The target is a DUF4440 domain-containing protein from Burkholderia.

Target sequence: MEPRFTLAQMRDVWIDAYRHADVEQFDFVASPNFFVLHEAHIRTKAQFLARMRVVAAERASNRSGIAYRDETMQIVTRGQRATITGIGTVRINQAIDSRFNFVEQWCVIDARWRIASLRHEHK

Starting nanobody, numbered sequentially along the chain: EVQLVESGGGLVQPGGSLRLSCAASGFSISDYYMSWVRQAPGKGLEWIGRISFLGRIYYNPSLKSLVTISRDNSKNTLYLQMNSLRAEDTATYYCARENVSLDSFDYWGQGTTVTVSS

Structure prediction before any mutation:
Amino acid sequence: MEPRFTLAQMRDVWIDAYRHADVEQFDFVASPNFFVLHEAHIRTKAQFLARMRVVAAERASNRSGIAYRDETMQIVTRGQRATITGIGTVRINQAIDSRFNFVEQWCVIDARWRIASLRHEHK
Amino acid sequence: EVQLVESGGGLVQPGGSLRLSCAASGFSISDYYMSWVRQAPGKGLEWIGRISFLGRIYYNPSLKSLVTISRDNSKNTLYLQMNSLRAEDTATYYCARENVSLDSFDYWGQGTTVTVSS
């Protein structure tokens, strides 16, 4: 049985959450054992969501947001798992703030694509 | 063929209300992020807000108190309710389908014109 929403659709929810620091959407899309790998450090789902609540509060106080877009993106799907890799670009006030390689691991849990892990490496 | 057709524009007095519709064909709005955008005469495009396929809505903070976005999936139609209209709300109003990963709009309607004048 196929998930109700495609991988691309659920990834769009993740990207939208990232742009708006939307903790509820992050929680919805992230798997229960979601983790972030940044350099040599791992954040659990709980640690990631706590960090995003701080970011959301900071953005609300100065009404700032980010403009994220994929520069490149490739999906490799195998059964109920998928790896999404590429280069992402973040702009703040129309200026490039960062550019990074990303690796996302996705899996189907309870008939829904969810993100299981995220790795970012600055270029 | 993907099509978006806006309707419901017209002349309205200041303080009035108006509801715009966007009828979609060639795709299901229940599968996409959909936006409202407007362009006042001689001005650039101004994003009004969006609704996700999950029903989550975001508004331009400067317009949040004046507008409400909704949809009716069974009619494949997106709505924009505008209240307390002022002369500066005079514009052509467009609905657009988003490409979220590219942060762009891939299809637009032809627009419907709202004129706020006493």

Every structure and binding effect here is computed, not measured.

Round 1. Does the V100N variant hold the target as well as the starting design, our current lead?

Prediction: No, less well. In the binder's CDR3 loop, Val100 rests against target Asp12 and Ile15, and its backbone hydrogen-bonds to target Arg19. Asn100 only grazes Asp12. Three other contacts disappear: binder Ser101's backbone bond with target Asp70, binder Tyr58's hydrogen bond to target Gln25, and binder Arg56's packing against target Asp22.

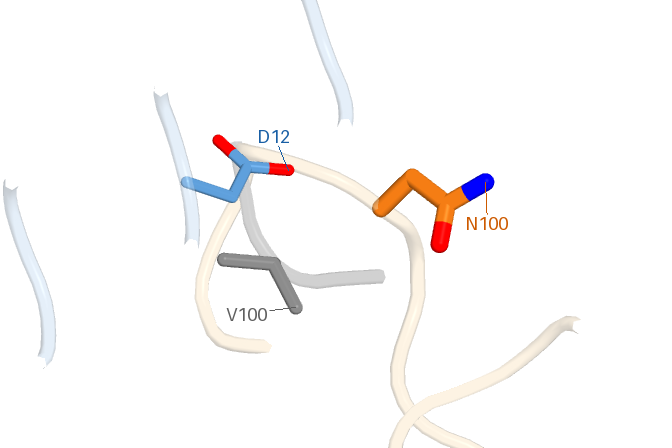
V100N near target Asp12, with the old binder overlaid on the new pose, the old side chain gray, the new one orange and the target blue. Each close-up shows one of several predicted models, with close polar atoms joined by dashes; the discussion ignores those that don't recur across predictions.

Round 2. What is your verdict on V100E: tighter, looser or the same?

Prediction: Looser. Glutamate loses target Ile15 and Arg19, along with the same three contacts elsewhere. Binder Ser30 and Asp31 gain a hydrogen bond and a salt bridge to target Arg4, apparently too little compensation.

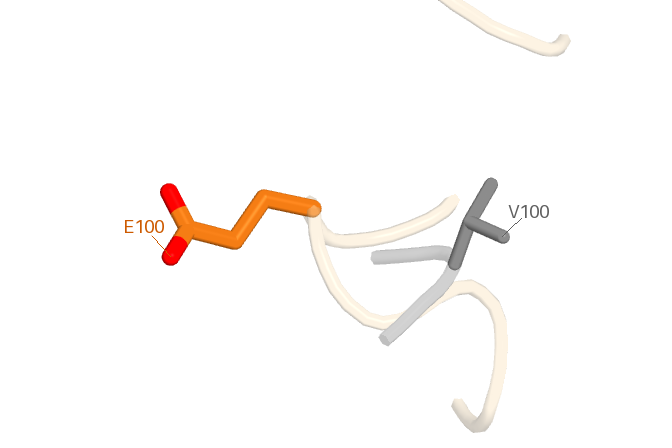
V100E, with the old binder overlaid on the new pose and no target residue close enough to draw.

Round 3. Which binds more strongly, Y33N or the current lead?

Prediction: The current lead. In CDR1, Tyr33 lies against target Asp12 and Asp16. Asparagine trades that packing for a hydrogen bond to Asp12, and the losses elsewhere include binder Val100's contact with target Ile15. The ring's broad surface seems worth more than the new bond.

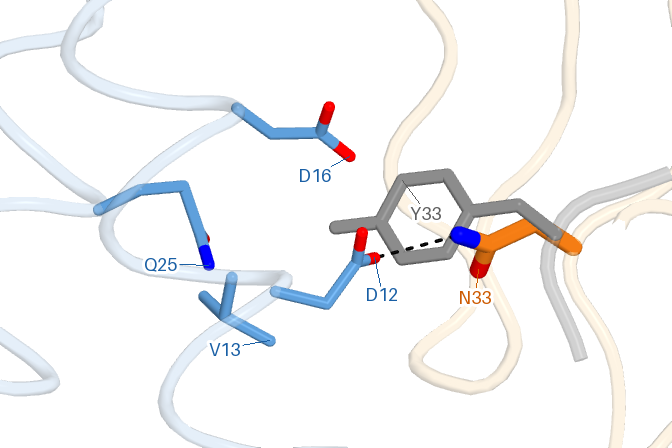
Y33N with target Asp12, Val13, Asp16 and Gln25.

Round 4. Does V100H hold on as well as the current lead?

Prediction: No, less well. Histidine scarcely reaches target Asp12 and gives up Ile15 and Arg19. Binder Leu102 now leans on Asp12, but the backbone link to target Asp70 is lost again. A flat, polar ring may fit poorly where valine sits.

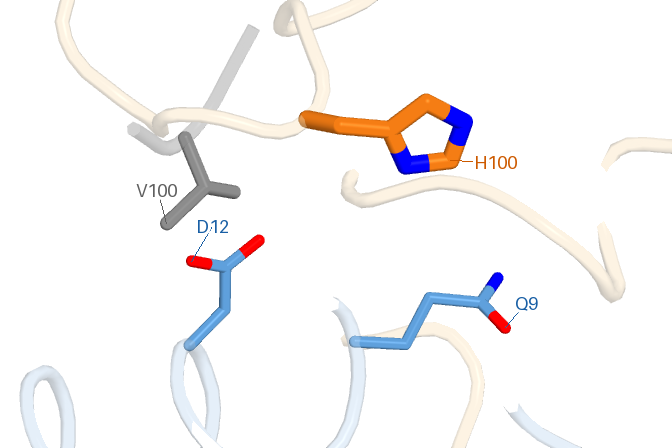
V100H near target Gln9 and Asp12, with the old binder overlaid on the new pose.

Round 5. Is V100Q tighter, looser or the same?

Prediction: Looser. Glutamine shows the same gains and losses as histidine. It is longer and more flexible than asparagine, yet the extra reach recovers none of valine's packing.

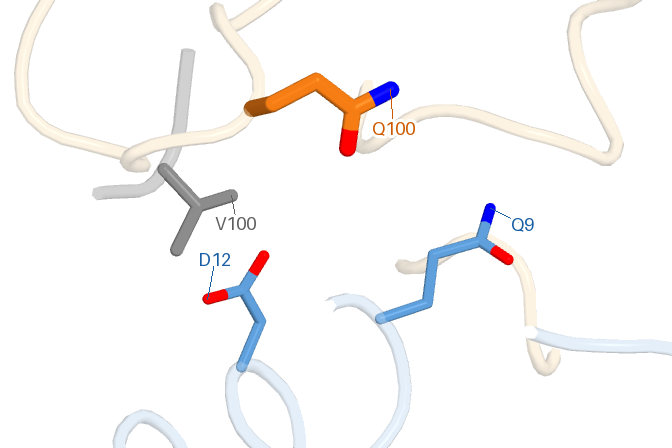
V100Q near target Gln9 and Asp12, with the old binder overlaid on the new pose.

Round 6. How does Y33R rank against the current lead?

Prediction: The current lead binds far more strongly. Arginine might seem a natural partner for target Asp12 and Asp16, which the tyrosine ring touches. However, the variant cannot be placed reliably on the target, so there are no new contacts to explain the drop.

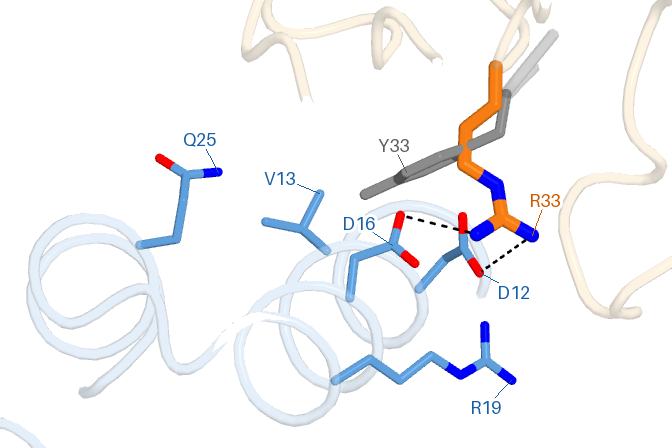
Y33R with target Asp12, Val13, Asp16, Arg19 and Gln25.

Round 7. Does V100D keep the current lead's grip?

Prediction: No, it holds on less well. Aspartate merely brushes target Asp12, and the links to target Ile15, Arg19 and Asp70 go, despite gains at Arg4. Repulsion from Asp12 could contribute, but charge cannot be the whole story, because neutral replacements also fall short.

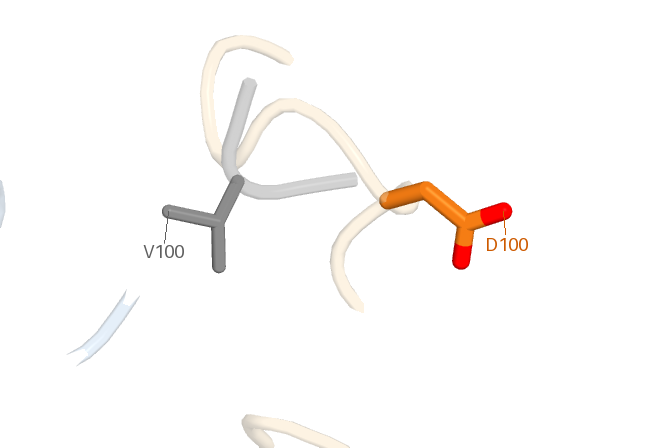
V100D, with the old binder overlaid on the new pose and no target residue within drawing range.

Round 8. Your verdict on V100A: tighter, looser or the same?

Prediction: Looser. Alanine is nonpolar, yet it too loses target Ile15 and Arg19, and binder Ser101 parts from target Asp70. Taken together, the replacements suggest that valine's branched, hydrophobic shape seats the loop so that its backbone can form hydrogen bonds.

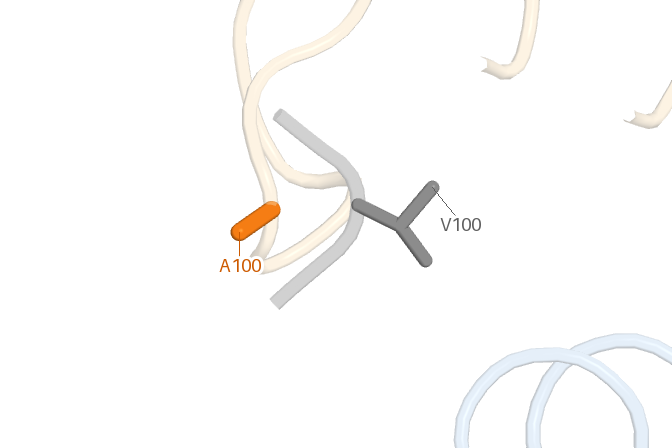
V100A, with the old binder overlaid on the new pose and no target residue near enough to show.

Round 9. Which binds more strongly, R56K or the current lead?

Prediction: The variant appears stronger, and becomes the current lead. In CDR2, Arg56 forms salt bridges with target Asp22 and Glu24 and presses against Asp22 and Gln25. Lysine keeps the positive charge and the Asp22 bridge but sheds the packing, while binder Tyr58 loses its bond to Gln25. These contacts do not explain the gain.

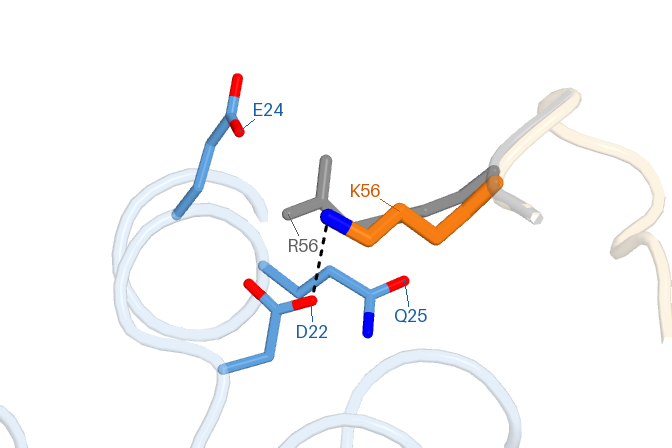
R56K with target Asp22, Glu24 and Gln25.

Round 10. With L54G added, does the binder hold on as well as before?

Prediction: No, far less well. Leu54 in CDR2 nestles against a hydrophobic patch of target Phe5, Val13 and Phe28. The glycine variant yields no trustworthy arrangement of the complex. Plausibly, removing the side chain uncovers that patch and makes the loop floppier.

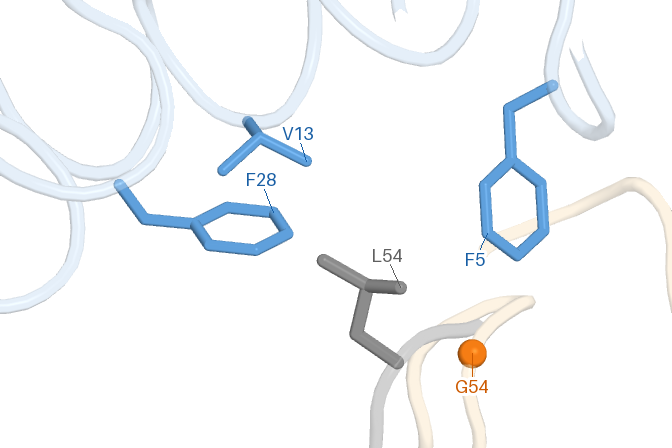
L54G with target Phe5, Val13 and Phe28.

Round 11. Is F53Y tighter, looser or the same?

Prediction: Looser. Both rings contact target Phe5, Gln9 and Val13. Tyrosine adds a hydrogen bond to the Gln9 backbone, and binder Ser30 and Asp31 engage target Arg4, so contacts alone do not explain the loss. Perhaps stripping water from the hydroxyl costs more than its bond repays.

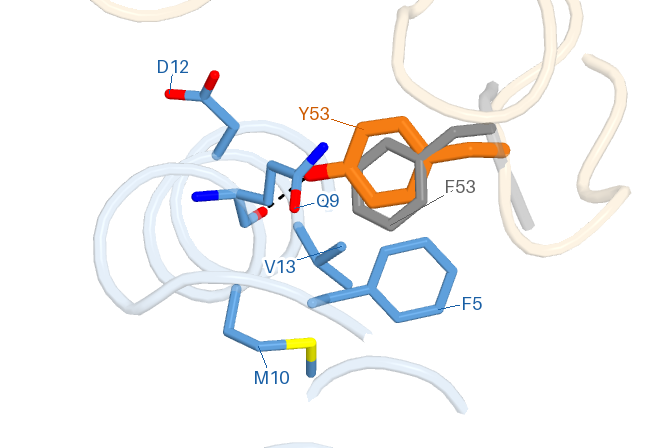
F53Y with target Phe5, Gln9, Met10, Asp12 and Val13.

Round 12. How does Y58F rank against the current lead?

Prediction: The variant appears stronger, so Y58F joins R56K in the current lead. Binder Tyr58 hydrogen-bonds to target Asp22, whereas phenylalanine only skims target Asp16, Asp22 and Gln25. Binder Ser30 and Asp31 pick up target Arg4, but that also happens in losing variants, leaving the cause unclear.

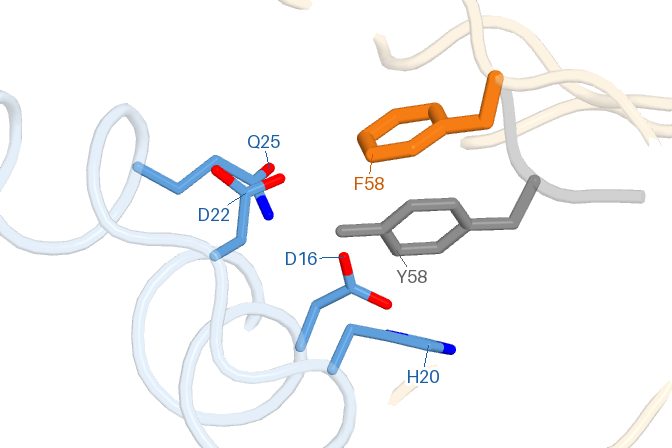
Y58F with target Asp16, His20, Asp22 and Gln25.

Round 13. Does L102F hold the target as well as the current lead?

Prediction: No, less well. Leu102 in CDR3 makes only glancing contact with target Arg69. Phe102 bonds to it through the backbone, and binder Ser101 gains a hydrogen bond to target Asp12. Nothing in these added contacts accounts for the decline.

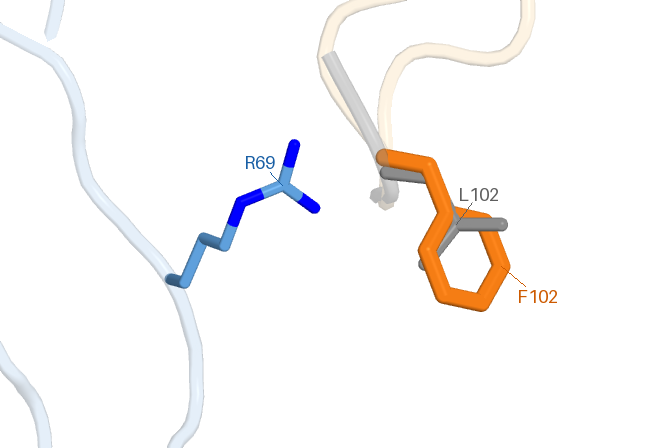
L102F with target Arg69.

Round 14. What about V100E now that Lys56 and Phe58 are in the binder: tighter, looser or the same?

Prediction: Much looser. In the current lead, Val100 still touches target Asp12 and bonds to Arg19 through its backbone. With glutamate, no dependable binding geometry emerges. The CDR2 mutations do not appear to relieve the need for valine.

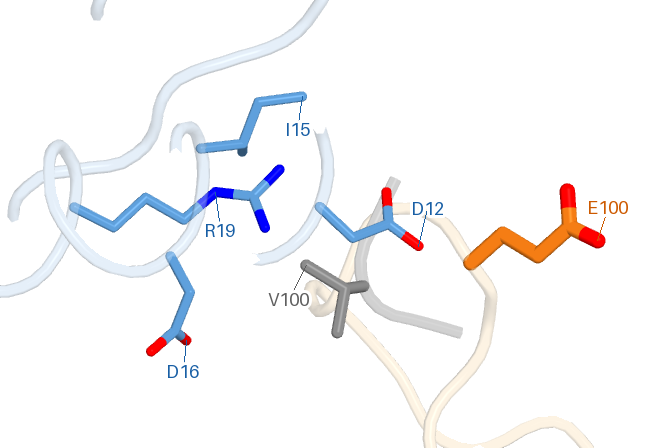
V100E overlaid on the earlier design's pose, with target Asp12, Ile15, Asp16 and Arg19.

Round 15. Which binds more strongly, the current lead or a variant with both Y33F and F58R?

Prediction: The variant appears stronger, and both mutations are kept. Binder Tyr33 packs only against target Asp16 in the current lead, while Phe33 also covers Asp12 and Val13. Binder Arg58 replaces faint contacts with salt bridges to target Asp16 and Asp22 and lies against His20.

Elsewhere, binder Val100 and Ser101 regain target Ile15 and Asp70, while links to target Arg4 and Glu24 go. Better ring packing and charge pairing could both help, but neither mutation is tested alone, so neither can claim the credit.

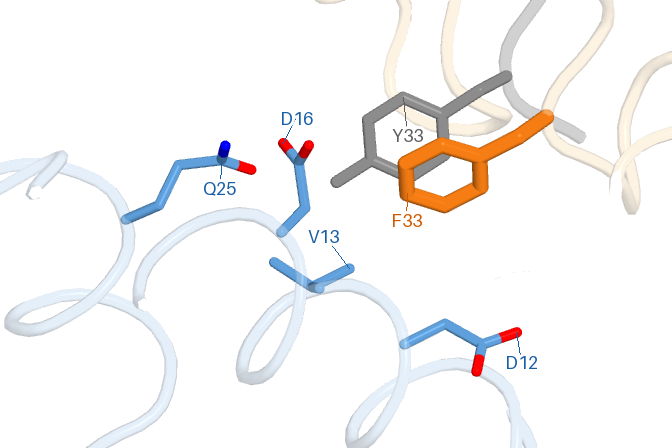
Y33F with target Asp12, Val13, Asp16 and Gln25.

The best design overall carries Y33F, R56K and Y58R relative to the start, and is predicted to bind far better, with a confidently modelled interface.

Final sequence: EVQLVESGGGLVQPGGSLRLSCAASGFSISDYFMSWVRQAPGKGLEWIGRISFLGKIRYNPSLKSLVTISRDNSKNTLYLQMNSLRAEDTATYYCARENVSLDSFDYWGQGTTVTVSS

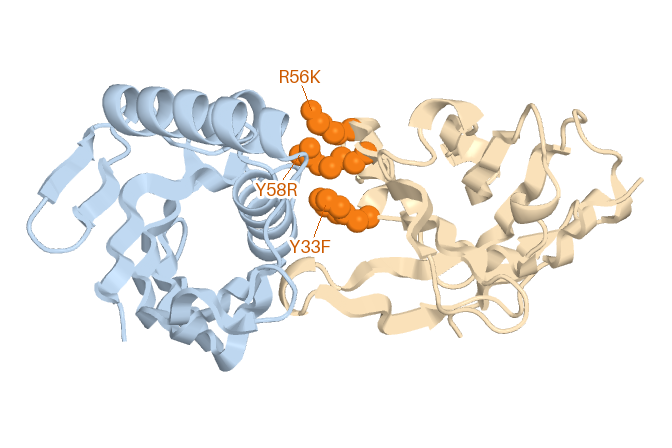
The final complex, with the target pale blue, the binder pale orange and side chains that differ from the start as orange spheres.

So what does this target want from a binder? The predictions favor a nonpolar core, with binder Phe53 and Leu54 on the patch around target Phe5 and Val13, and an aromatic ring at binder position 33 over target Asp12, Val13 and Asp16. They also favor valine at binder position 100, against target Asp12 and Ile15, with the CDR3 backbone bonded to target Arg19 and Asp70.

Around that core, the favored design pairs charges. Binder Lys56 meets target Asp22, and binder Arg58, tested only alongside Phe33, meets Asp16 and Asp22. Binder Arg50 also bridges to target Asp16, and binder Glu98 and Asp103 to target Arg19, though no round tests these three.

The predictions disfavor polar, charged or smaller replacements for binder Val100, asparagine or arginine at 33, glycine at 54, tyrosine at 53 and phenylalanine at 102. An extra hydrogen bond is not, by itself, a reason to expect tighter binding.